The starting design was a 118-residue nanobody set against a largely hydrophobic, helical face of a peptidase M48 domain-containing protein from Fulvivirga.

Target sequence: MSTARKISQAKYIEQEDLEQFANKKVIPEILRKEILTALSYYPMLKDTTITFAFKESFRKHFMQAQPVISTMFRRREEREYIILMNKYFEIEDERIFIDSMPVDVLVGWIGHELGHIVDYTHRGFFSLIKFGIGYLISKSFIIGAERVADTYAIHQGLAGHLIQTKNYILNHTHLPDRFKSKIRRLYMPPEEVMMLVEKAHK

Starting nanobody, numbered sequentially along the chain: EVQLVESGGGLVQPGGSLTLSCAASGFTFSTAILAWYRQAPGKKRELVAGVGLRGKTGYMDSVKGRFTISRDNAKNSVYLQMNSLRAEDTAVYYCAALVSTDDWEAYWGQGTLVTVSS

This is the structural model for those sequences.
Amino acid sequence: MSTARKISQAKYIEQEDLEQFANKKVIPEILRKEILTALSYYPMLKDTTITFAFKESFRKHFMQAQPVISTMFRRREEREYIILMNKYFEIEDERIFIDSMPVDVLVGWIGHELGHIVDYTHRGFFSLIKFGIGYLISKSFIIGAERVADTYAIHQGLAGHLIQTKNYILNHTHLPDRFKSKIRRLYMPPEEVMMLVEKAHK
Amino acid sequence: EVQLVESGGGLVQPGGSLTLSCAASGFTFSTAILAWYRQAPGKKRELVAGVGLRGKTGYMDSVKGRFTISRDNAKNSVYLQMNSLRAEDTAVYYCAALVSTDDWEAYWGQGTLVTVSS
């Protein structure tokens, strides 16, 4: 077992007990276990309204957490969020369906998106506008935002899952080198995740 | 086609006032967040003010108390009232709209120049 798996090996909760994490969540039947497992790492999101939704058409991002625009004016604790997911990952002529991915990879990916939501809950209205537009137009802003999400996920105990997700993308799929280079450039590499976990243990 | 057209820029003395206007078309104005950005020479474009769907506003610290953003959904327009202008407020000002249907999208105007000079 890798160091990352040993450190991140949280006790899995029986499905019946996982339903305690469904408060104020709209969760599809597909991936329900993975979504509830990821939510179990985020007690601060217990009362946060989050919708998990699949789209039929290909989206630019495979998964994307975002504030629901109509609720951004509310008090921070009353805002609502959505995680938009593609049913499949398509490159050239090949499709990889989301429900065919390993559980730990999916928990890591969802956990990363929940890290974004934790970040959003700490931002005021002006800062959320800055984030939304900055994310659309700046590579350096994207790099910073993605590292913040990973950092929240690591602090919540998802380092091993994150490493599984990153390795799956980089090593276990037949993706173009250009896409893999983009992922390496924008997201925290697995080696850095391991360093942050070791620092936290001192 | 989405269009955002700014007007009202010009030359003004320090301590003076200007009102910028932005007329929008090609999207559902009432469901968008509207914002003003500015870009001074040699600097990155920065958020100045934003206004939400229900009228909540936000400002960068250096303009708080001097600038007021407002929207008029009947006229599909957003405004920036700029008072007590300073030399450091000199910039090209851009109207922006942030919309969300399935993804967040941002639309921009061409900009209007504001020069604050004695």
């Amino acid at each position: 077992m890798s160091t990352a798996r040993k450190i991140s090996q949280a006790k899995y909760i029986e499905q019946e007990d996982l339903e305690q994490f469904a408060n104020k969540k709209v969760i599809p039947e597909i991936l329900r276990k993975e979504i509830l497992t990821a939510l179990s790492y985020y007690p601060m999101l217990k009362d946060t309204t989050i919708t998990f939704a699949f789209k039929e058409s290909f989206r630019k991002h495979f998964m994307q957490a975002q504030p629901v625009i109509s609720t951004m004016f509310r008090r921070r604790e009353e805002r609502e969020y959505i995680i938009l997911m593609n049913k499949y990952f398509e490159i050239e002529d090949e499709r990889i369906f989301i429900d065919s991915m390993p559980v730990d990879v999916l928990v890591g990916w969802i956990g990363h998106e929940l890290g974004h939501i934790v970040d959003y809950t700490h931002r005021g209205f002006f800062s959320l506008i800055k984030f939304g537009i900055g994310y659309l137009i700046s590579k350096s802003f994207i790099i910073g935002a993605e590292r913040v999400a990973d950092t929240y996920a690591i602090h919540q105990g998802l380092a091993g899952h994150l490493i599984q997700t990153k390795n799956y993308i980089l090593n276990h799929t037949h993706l173009p080198d250009r896409f893999k280079s983009k992922i390496r450039r924008l997201y925290m590499p697995p080696e850095e995740v391991m360093m942050l976990v070791e620092k936290a243990h001192k | 086609e989405v269009q955002l057209v700014e007007s009202g820029g010009g030359l003004v003395q320090p301590g003076g006032s200007l009102t910028l206007s932005c007329a929008a078309s090609g999207f559902t104005f009432s469901t968008a967040i509207l914002a003003w950005y500015r870009q001074a020479p040699g600097k990155k474009r920065e958020l100045v003010a934003g206004v939400g769907l229900r009228g909540k506003t936000g400002y960068m610290d250096s303009v708080k108390g001097r600038f007021t953003i407002s929207r008029d959904n009947a006229k599909n327009s957003v405004y920036l009232q700029m008072n007590s202008l300073r030399a450091e407020d000199t910039a090209v000002y851009y109207c922006a709209a942030l919309v969300s249907t399935d993804d967040w999208e941002a639309y921009w105007g061409q900009g209007t120049l504001v020069t604050v000079s004695s």

In CDR1, Ile33 nestled among the target's Ile69, Met72, Phe125 and Ile129, while CDR2 covered target Phe73. Framework residues lay along the target helix bearing Phe126 and Ile133. CDR3 placed Trp104 against target Gln66, Pro67, Ile69, Met72 and Gly132, and its Asp102 and Asp103 paired with target Lys55 and Arg59. All structures and effects on binding described here were computed predictions, not measurements.

The first variant, I33W with K56L, underperformed the starting baseline by a wide margin in silico. It could not be placed reliably on the target. Tryptophan may have been too bulky for the niche Ile33 occupied, but the two swaps were not separated.

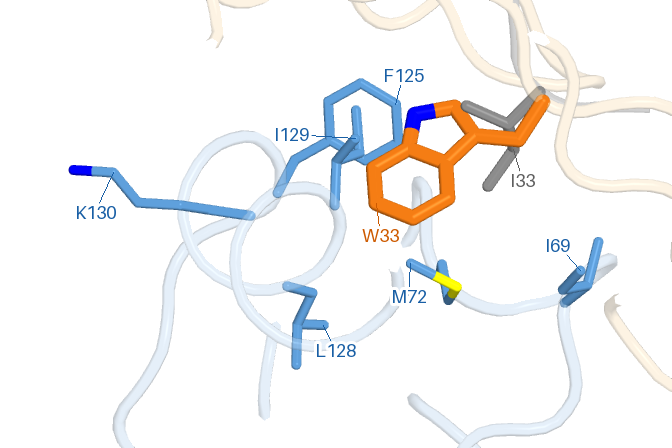
I33W overlaid on the baseline pose near target Ile69, Met72, Phe125 and Ile129, with the old side chain gray, the new one orange and target residues blue. The close-ups each come from a single predicted structure, whose polar contacts are dashed; some don't hold up in repeat predictions, and the text doesn't count them.

Combining D102L and W104M also underperformed. Leu102 touched target Arg59 but gave up the salt bridge to target Lys55. Met104 kept only Gln66 and Ile69 among tryptophan's target partners, suggesting that a flexible chain covered this patch less well than a broad ring.

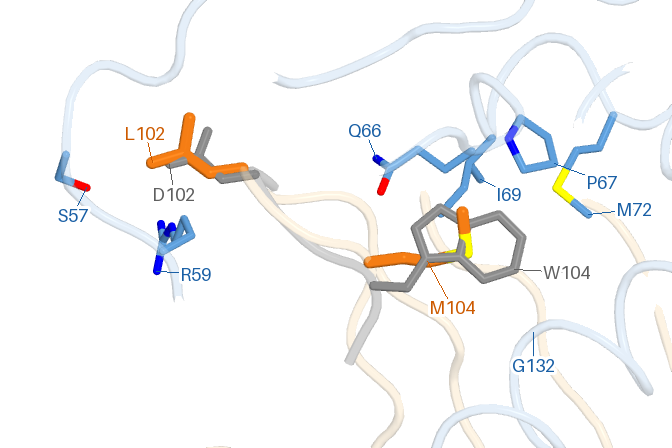
D102L and W104M with target Arg59, Gln66, Pro67 and Ile69.

With G50S and L98M, the design underperformed heavily and had no dependable pose. Binder Gly50 and Leu98 had only grazed the target, so their contacts offered little explanation.

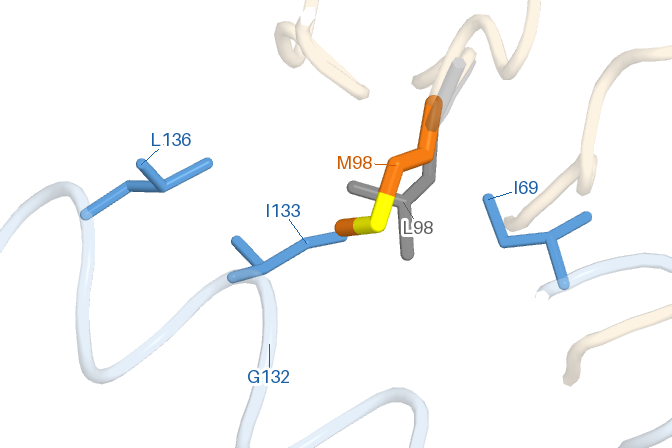
L98M overlaid on the baseline pose near target Ile69, Gly132, Ile133 and Leu136.

K56N alone outperformed the start in silico and became the baseline. Like lysine, asparagine rested against target Phe73 and Phe125. Since the partners were unchanged, a shorter, uncharged side chain may simply have been easier to accommodate beside those nonpolar rings.

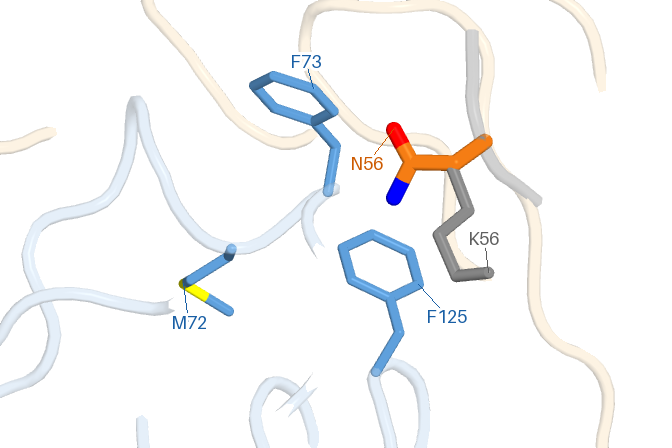
K56N with target Met72, Phe73 and Phe125.

A variant carrying G52W, G58Y and W104Y greatly underperformed this baseline, with no trustworthy placement. The binder's two glycines had skimmed target Phe125, where large rings might not fit, and Trp104 had hydrogen-bonded to the backbone of target Pro67. Any of the swaps could have been responsible.

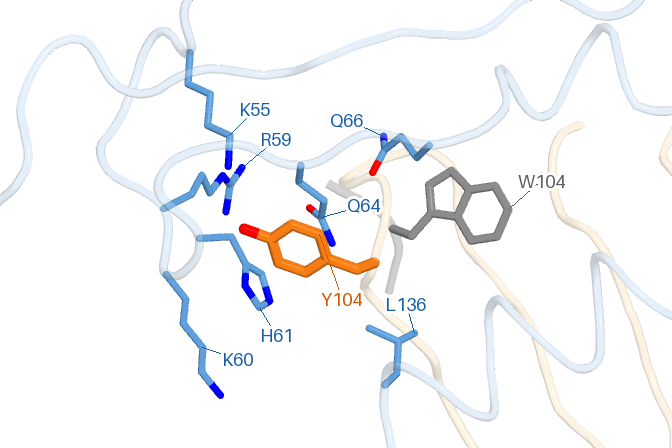
W104Y overlaid on the baseline pose, with target Lys55, Arg59, Gln64 and Gln66.

Together, V51A, Y59W and D103T underperformed by a large margin. Thr103 replaced the salt bridge to target Arg59 with a hydrogen bond, and binder Leu53 shifted from target Ile69 to Phe73. Binder positions 51 and 59 remained peripheral, so any harm there was probably indirect.

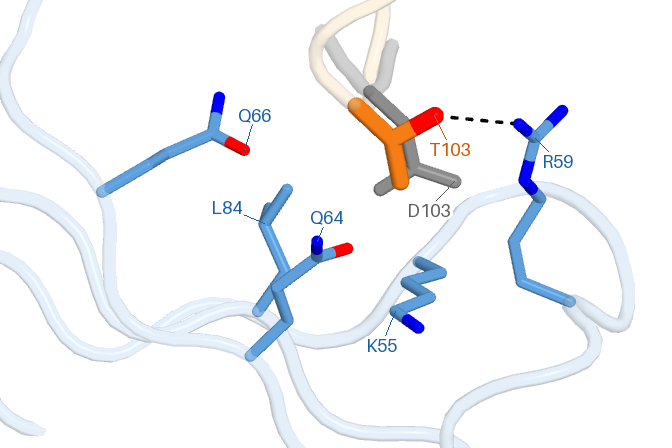
D103T with target Lys55, Arg59 and Leu84.

The single swap Y59V sharply underperformed, leaving the pose uncertain. Because Tyr59 had hardly reached target Phe126, its importance may have lain in supporting the nanobody's own CDR2 structure.

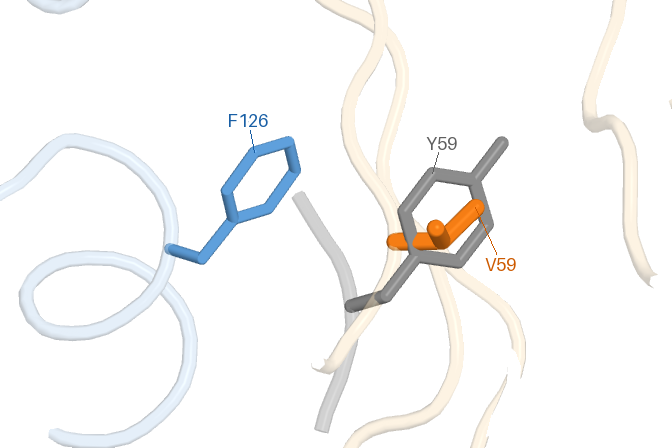
Y59V beside target Phe126.

R54K came out about level with the baseline and was not kept. Both long, positively charged side chains leaned on target Phe73, apparently to similar effect.

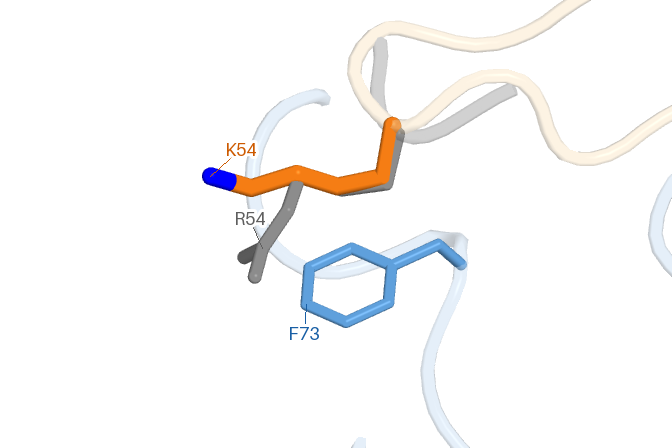
R54K beside target Phe73.

The Y59S variant underperformed severely in silico. Serine stayed at the fringe of target Phe126, but the binder's neighboring Met60 lost its packing against that ring. This suggested that a residue with little contact of its own helped position the one next to it.

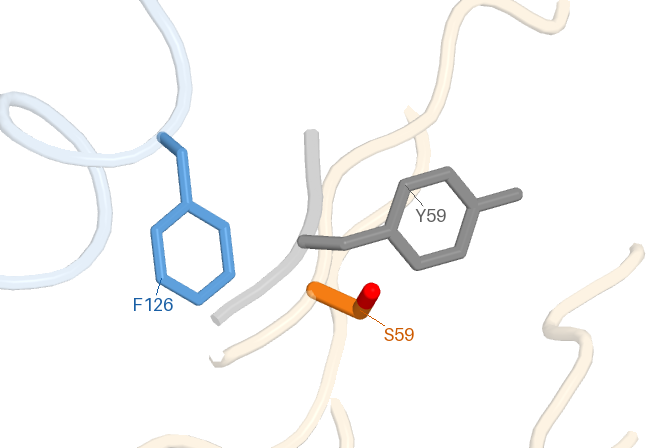
Y59S beside target Phe126.

S100A paired with D103P outperformed the baseline, and both were carried forward alongside K56N. Ala100 kept serine's contact with target Ile69, now without a polar hydroxyl. Pro103 traded the salt bridge to target Arg59 for nonpolar contact with target Leu84, which binder Asp102 also reached. Binder Leu98 met target Gly132, while binder Leu53 left target Ile69. The binder's Trp104 gained a backbone hydrogen bond to target Gln66 and lost touch with Met72. Proline restricts the backbone and may have favored a better-fitting loop, although neither swap was tested alone.

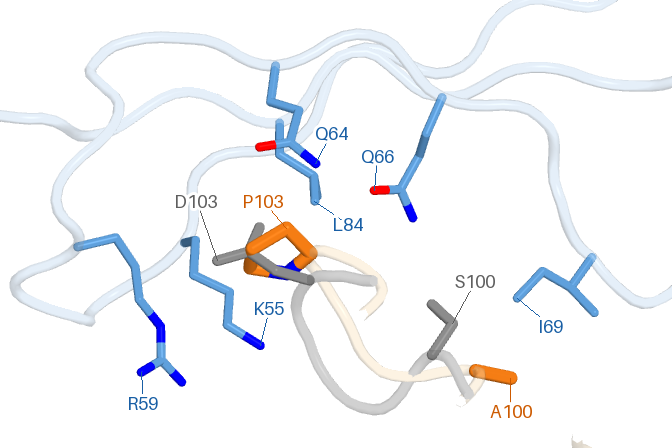
S100A and D103P with target Arg59, Gln66, Ile69 and Leu84.

Against that baseline, P103N with A106I underperformed greatly. Ile106 kept alanine's target partners, Ile133 and Leu136, whereas Asn103 left target Leu84 to hydrogen-bond with Arg59. The recently gained contacts of binder Leu98, Asp102 and Trp104 disappeared, consistent with the loop slipping back toward its earlier arrangement.

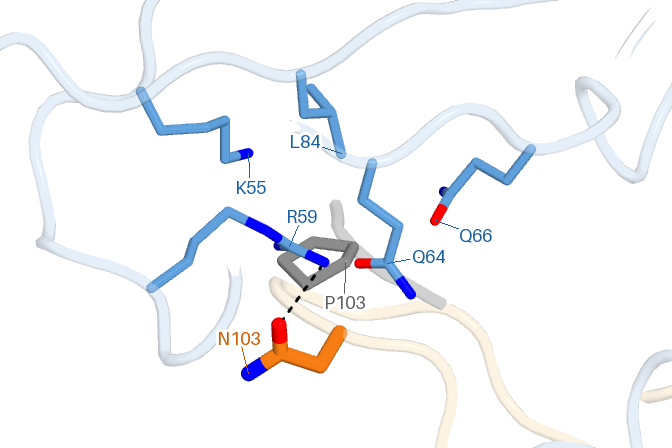
P103N with target Arg59, Gln66 and Leu84.

Next, I33V, N56R and P103D underperformed by a wide margin. The smaller Val33 retained only Ile129 from its hydrophobic cluster on the target. Arg56 added a hydrogen bond to the backbone of target Phe73, and Asp103 formed salt bridges with target Lys55 and Arg59, but CDR3 lost target Leu84. The added polar bonds apparently did not make up for the lost packing.

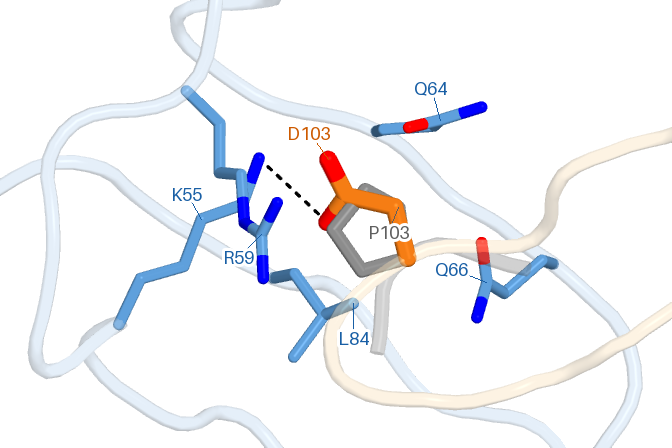
P103D with target Lys55, Arg59 and Leu84.

The combination of T31G, R54K and Y59F outperformed the baseline in silico and replaced it. Lys54 stayed on target Phe73, while Gly31 and Phe59, like their predecessors, only brushed target Ile69 and Phe126, respectively. The contacts changed elsewhere: binder Tyr37 settled against target Gly134 and hydrogen-bonded to its backbone, binder Leu53 regained target Ile69, and binder Ala106 left target Leu136. R54K had earlier been neutral, hinting that the other swaps, or the combination, adjusted how the nanobody sat. Unlike valine or serine, phenylalanine preserved tyrosine's ring.

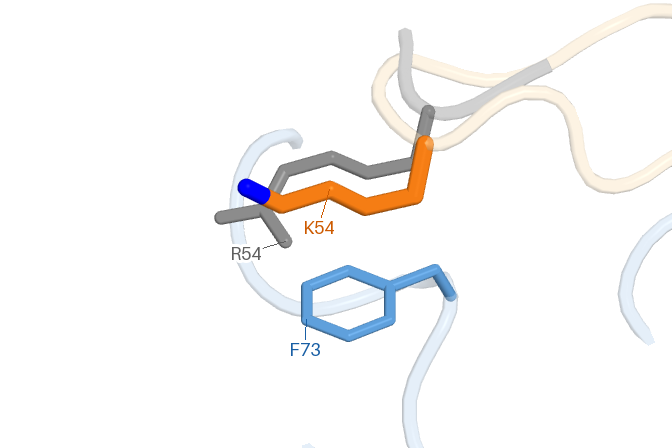
R54K next to target Phe73.

G52L with F59M underperformed badly and yielded no reliable pose. Both original residues had made only glancing contact. Leucine may have crowded target Phe125, or methionine may have failed to supply the ring's structural support.

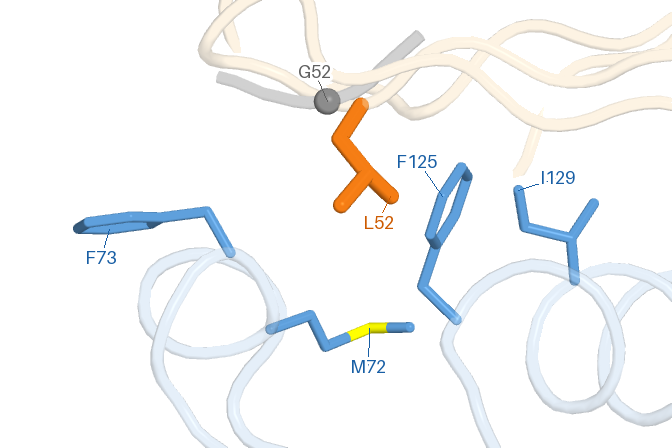
G52L with target Met72, Phe73, Phe125 and Ile129.

Introducing D102N and P103S also made the design underperform heavily. Both positions lost target Leu84, and Asn102 exchanged contact with target Lys55 for a hydrogen bond to Ser57. In the framework, Tyr37 left target Gly134 and Arg45 left target Ile137, suggesting that changes in CDR3 could unsettle distant parts of the interface.

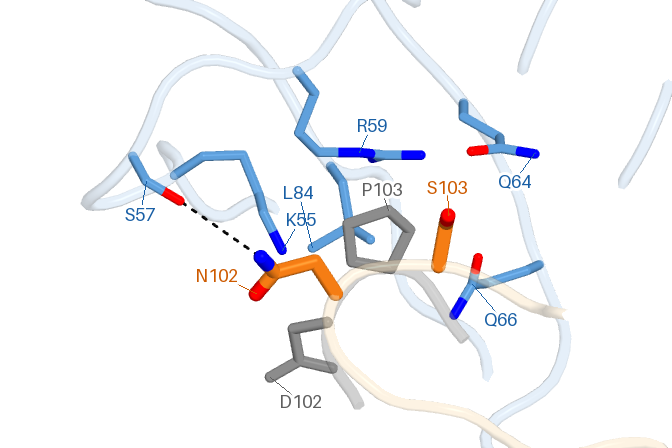
D102N and P103S with target Lys55, Ser57, Arg59 and Leu84.

The variant with G52K, F59L and D102Y substantially underperformed in silico. Lys52 reached target Phe73 and Phe125, and Tyr102 spread over target Gln66, Ile82 and Leu84, while Leu59 remained marginal. Yet the same framework contacts with target Gly134 and Ile137 vanished. Extra local contact may have come at the expense of overall fit.

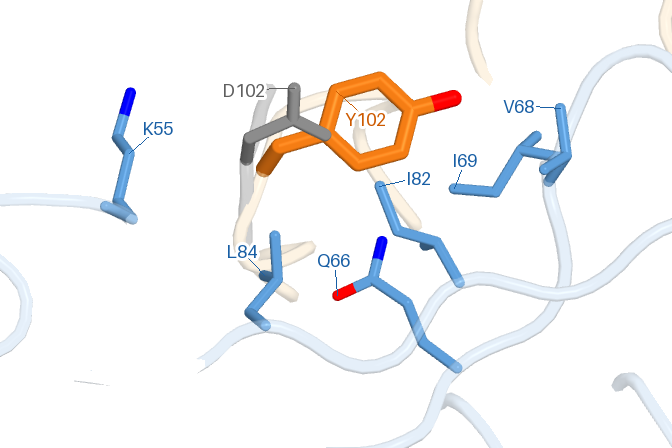
D102Y with target Lys55, Gln66, Ile82 and Leu84.

The best design overall carried T31G, R54K, K56N, Y59F, S100A and D103P. It far outperformed the start in silico, and its interface was predicted with confidence.

Final sequence: EVQLVESGGGLVQPGGSLTLSCAASGFTFSGAILAWYRQAPGKKRELVAGVGLKGNTGFMDSVKGRFTISRDNAKNSVYLQMNSLRAEDTAVYYCAALVATDPWEAYWGQGTLVTVSS

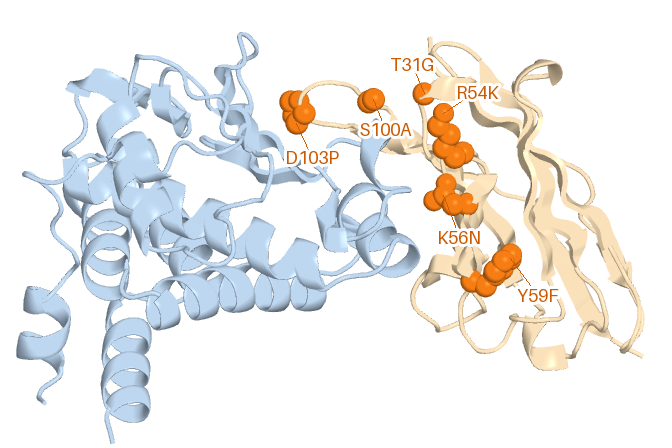
The whole final complex, with the target pale blue, the binder pale orange and the side chains that differ from the start as orange spheres.

The predictions favored a binder that covered this target with closely fitted nonpolar side chains. Binder Ile33 filled the cluster around target Ile69 and Phe125, and the broad ring of Trp104 spanned target Gln66, Pro67, Ile69, Phe131 and Gly132. Framework Tyr37, Arg45, Leu47, Met60 and Trp108 lined the target helix from Phe126 to Ile137. Around that core, the preferred binder had a short, neutral asparagine at 56, phenylalanine or tyrosine at 59, and Ala100 with Pro103 in a loop that brought Asp102 and Pro103 onto target Leu84.

Small side chains at binder position 59 were clearly disfavored. On the weaker evidence of combined swaps, the predictions also argued against resizing Ile33, replacing Trp104, enlarging the CDR2 glycines at 50, 52 and 58, or exchanging Pro103 for a polar residue, even one that offered a salt bridge.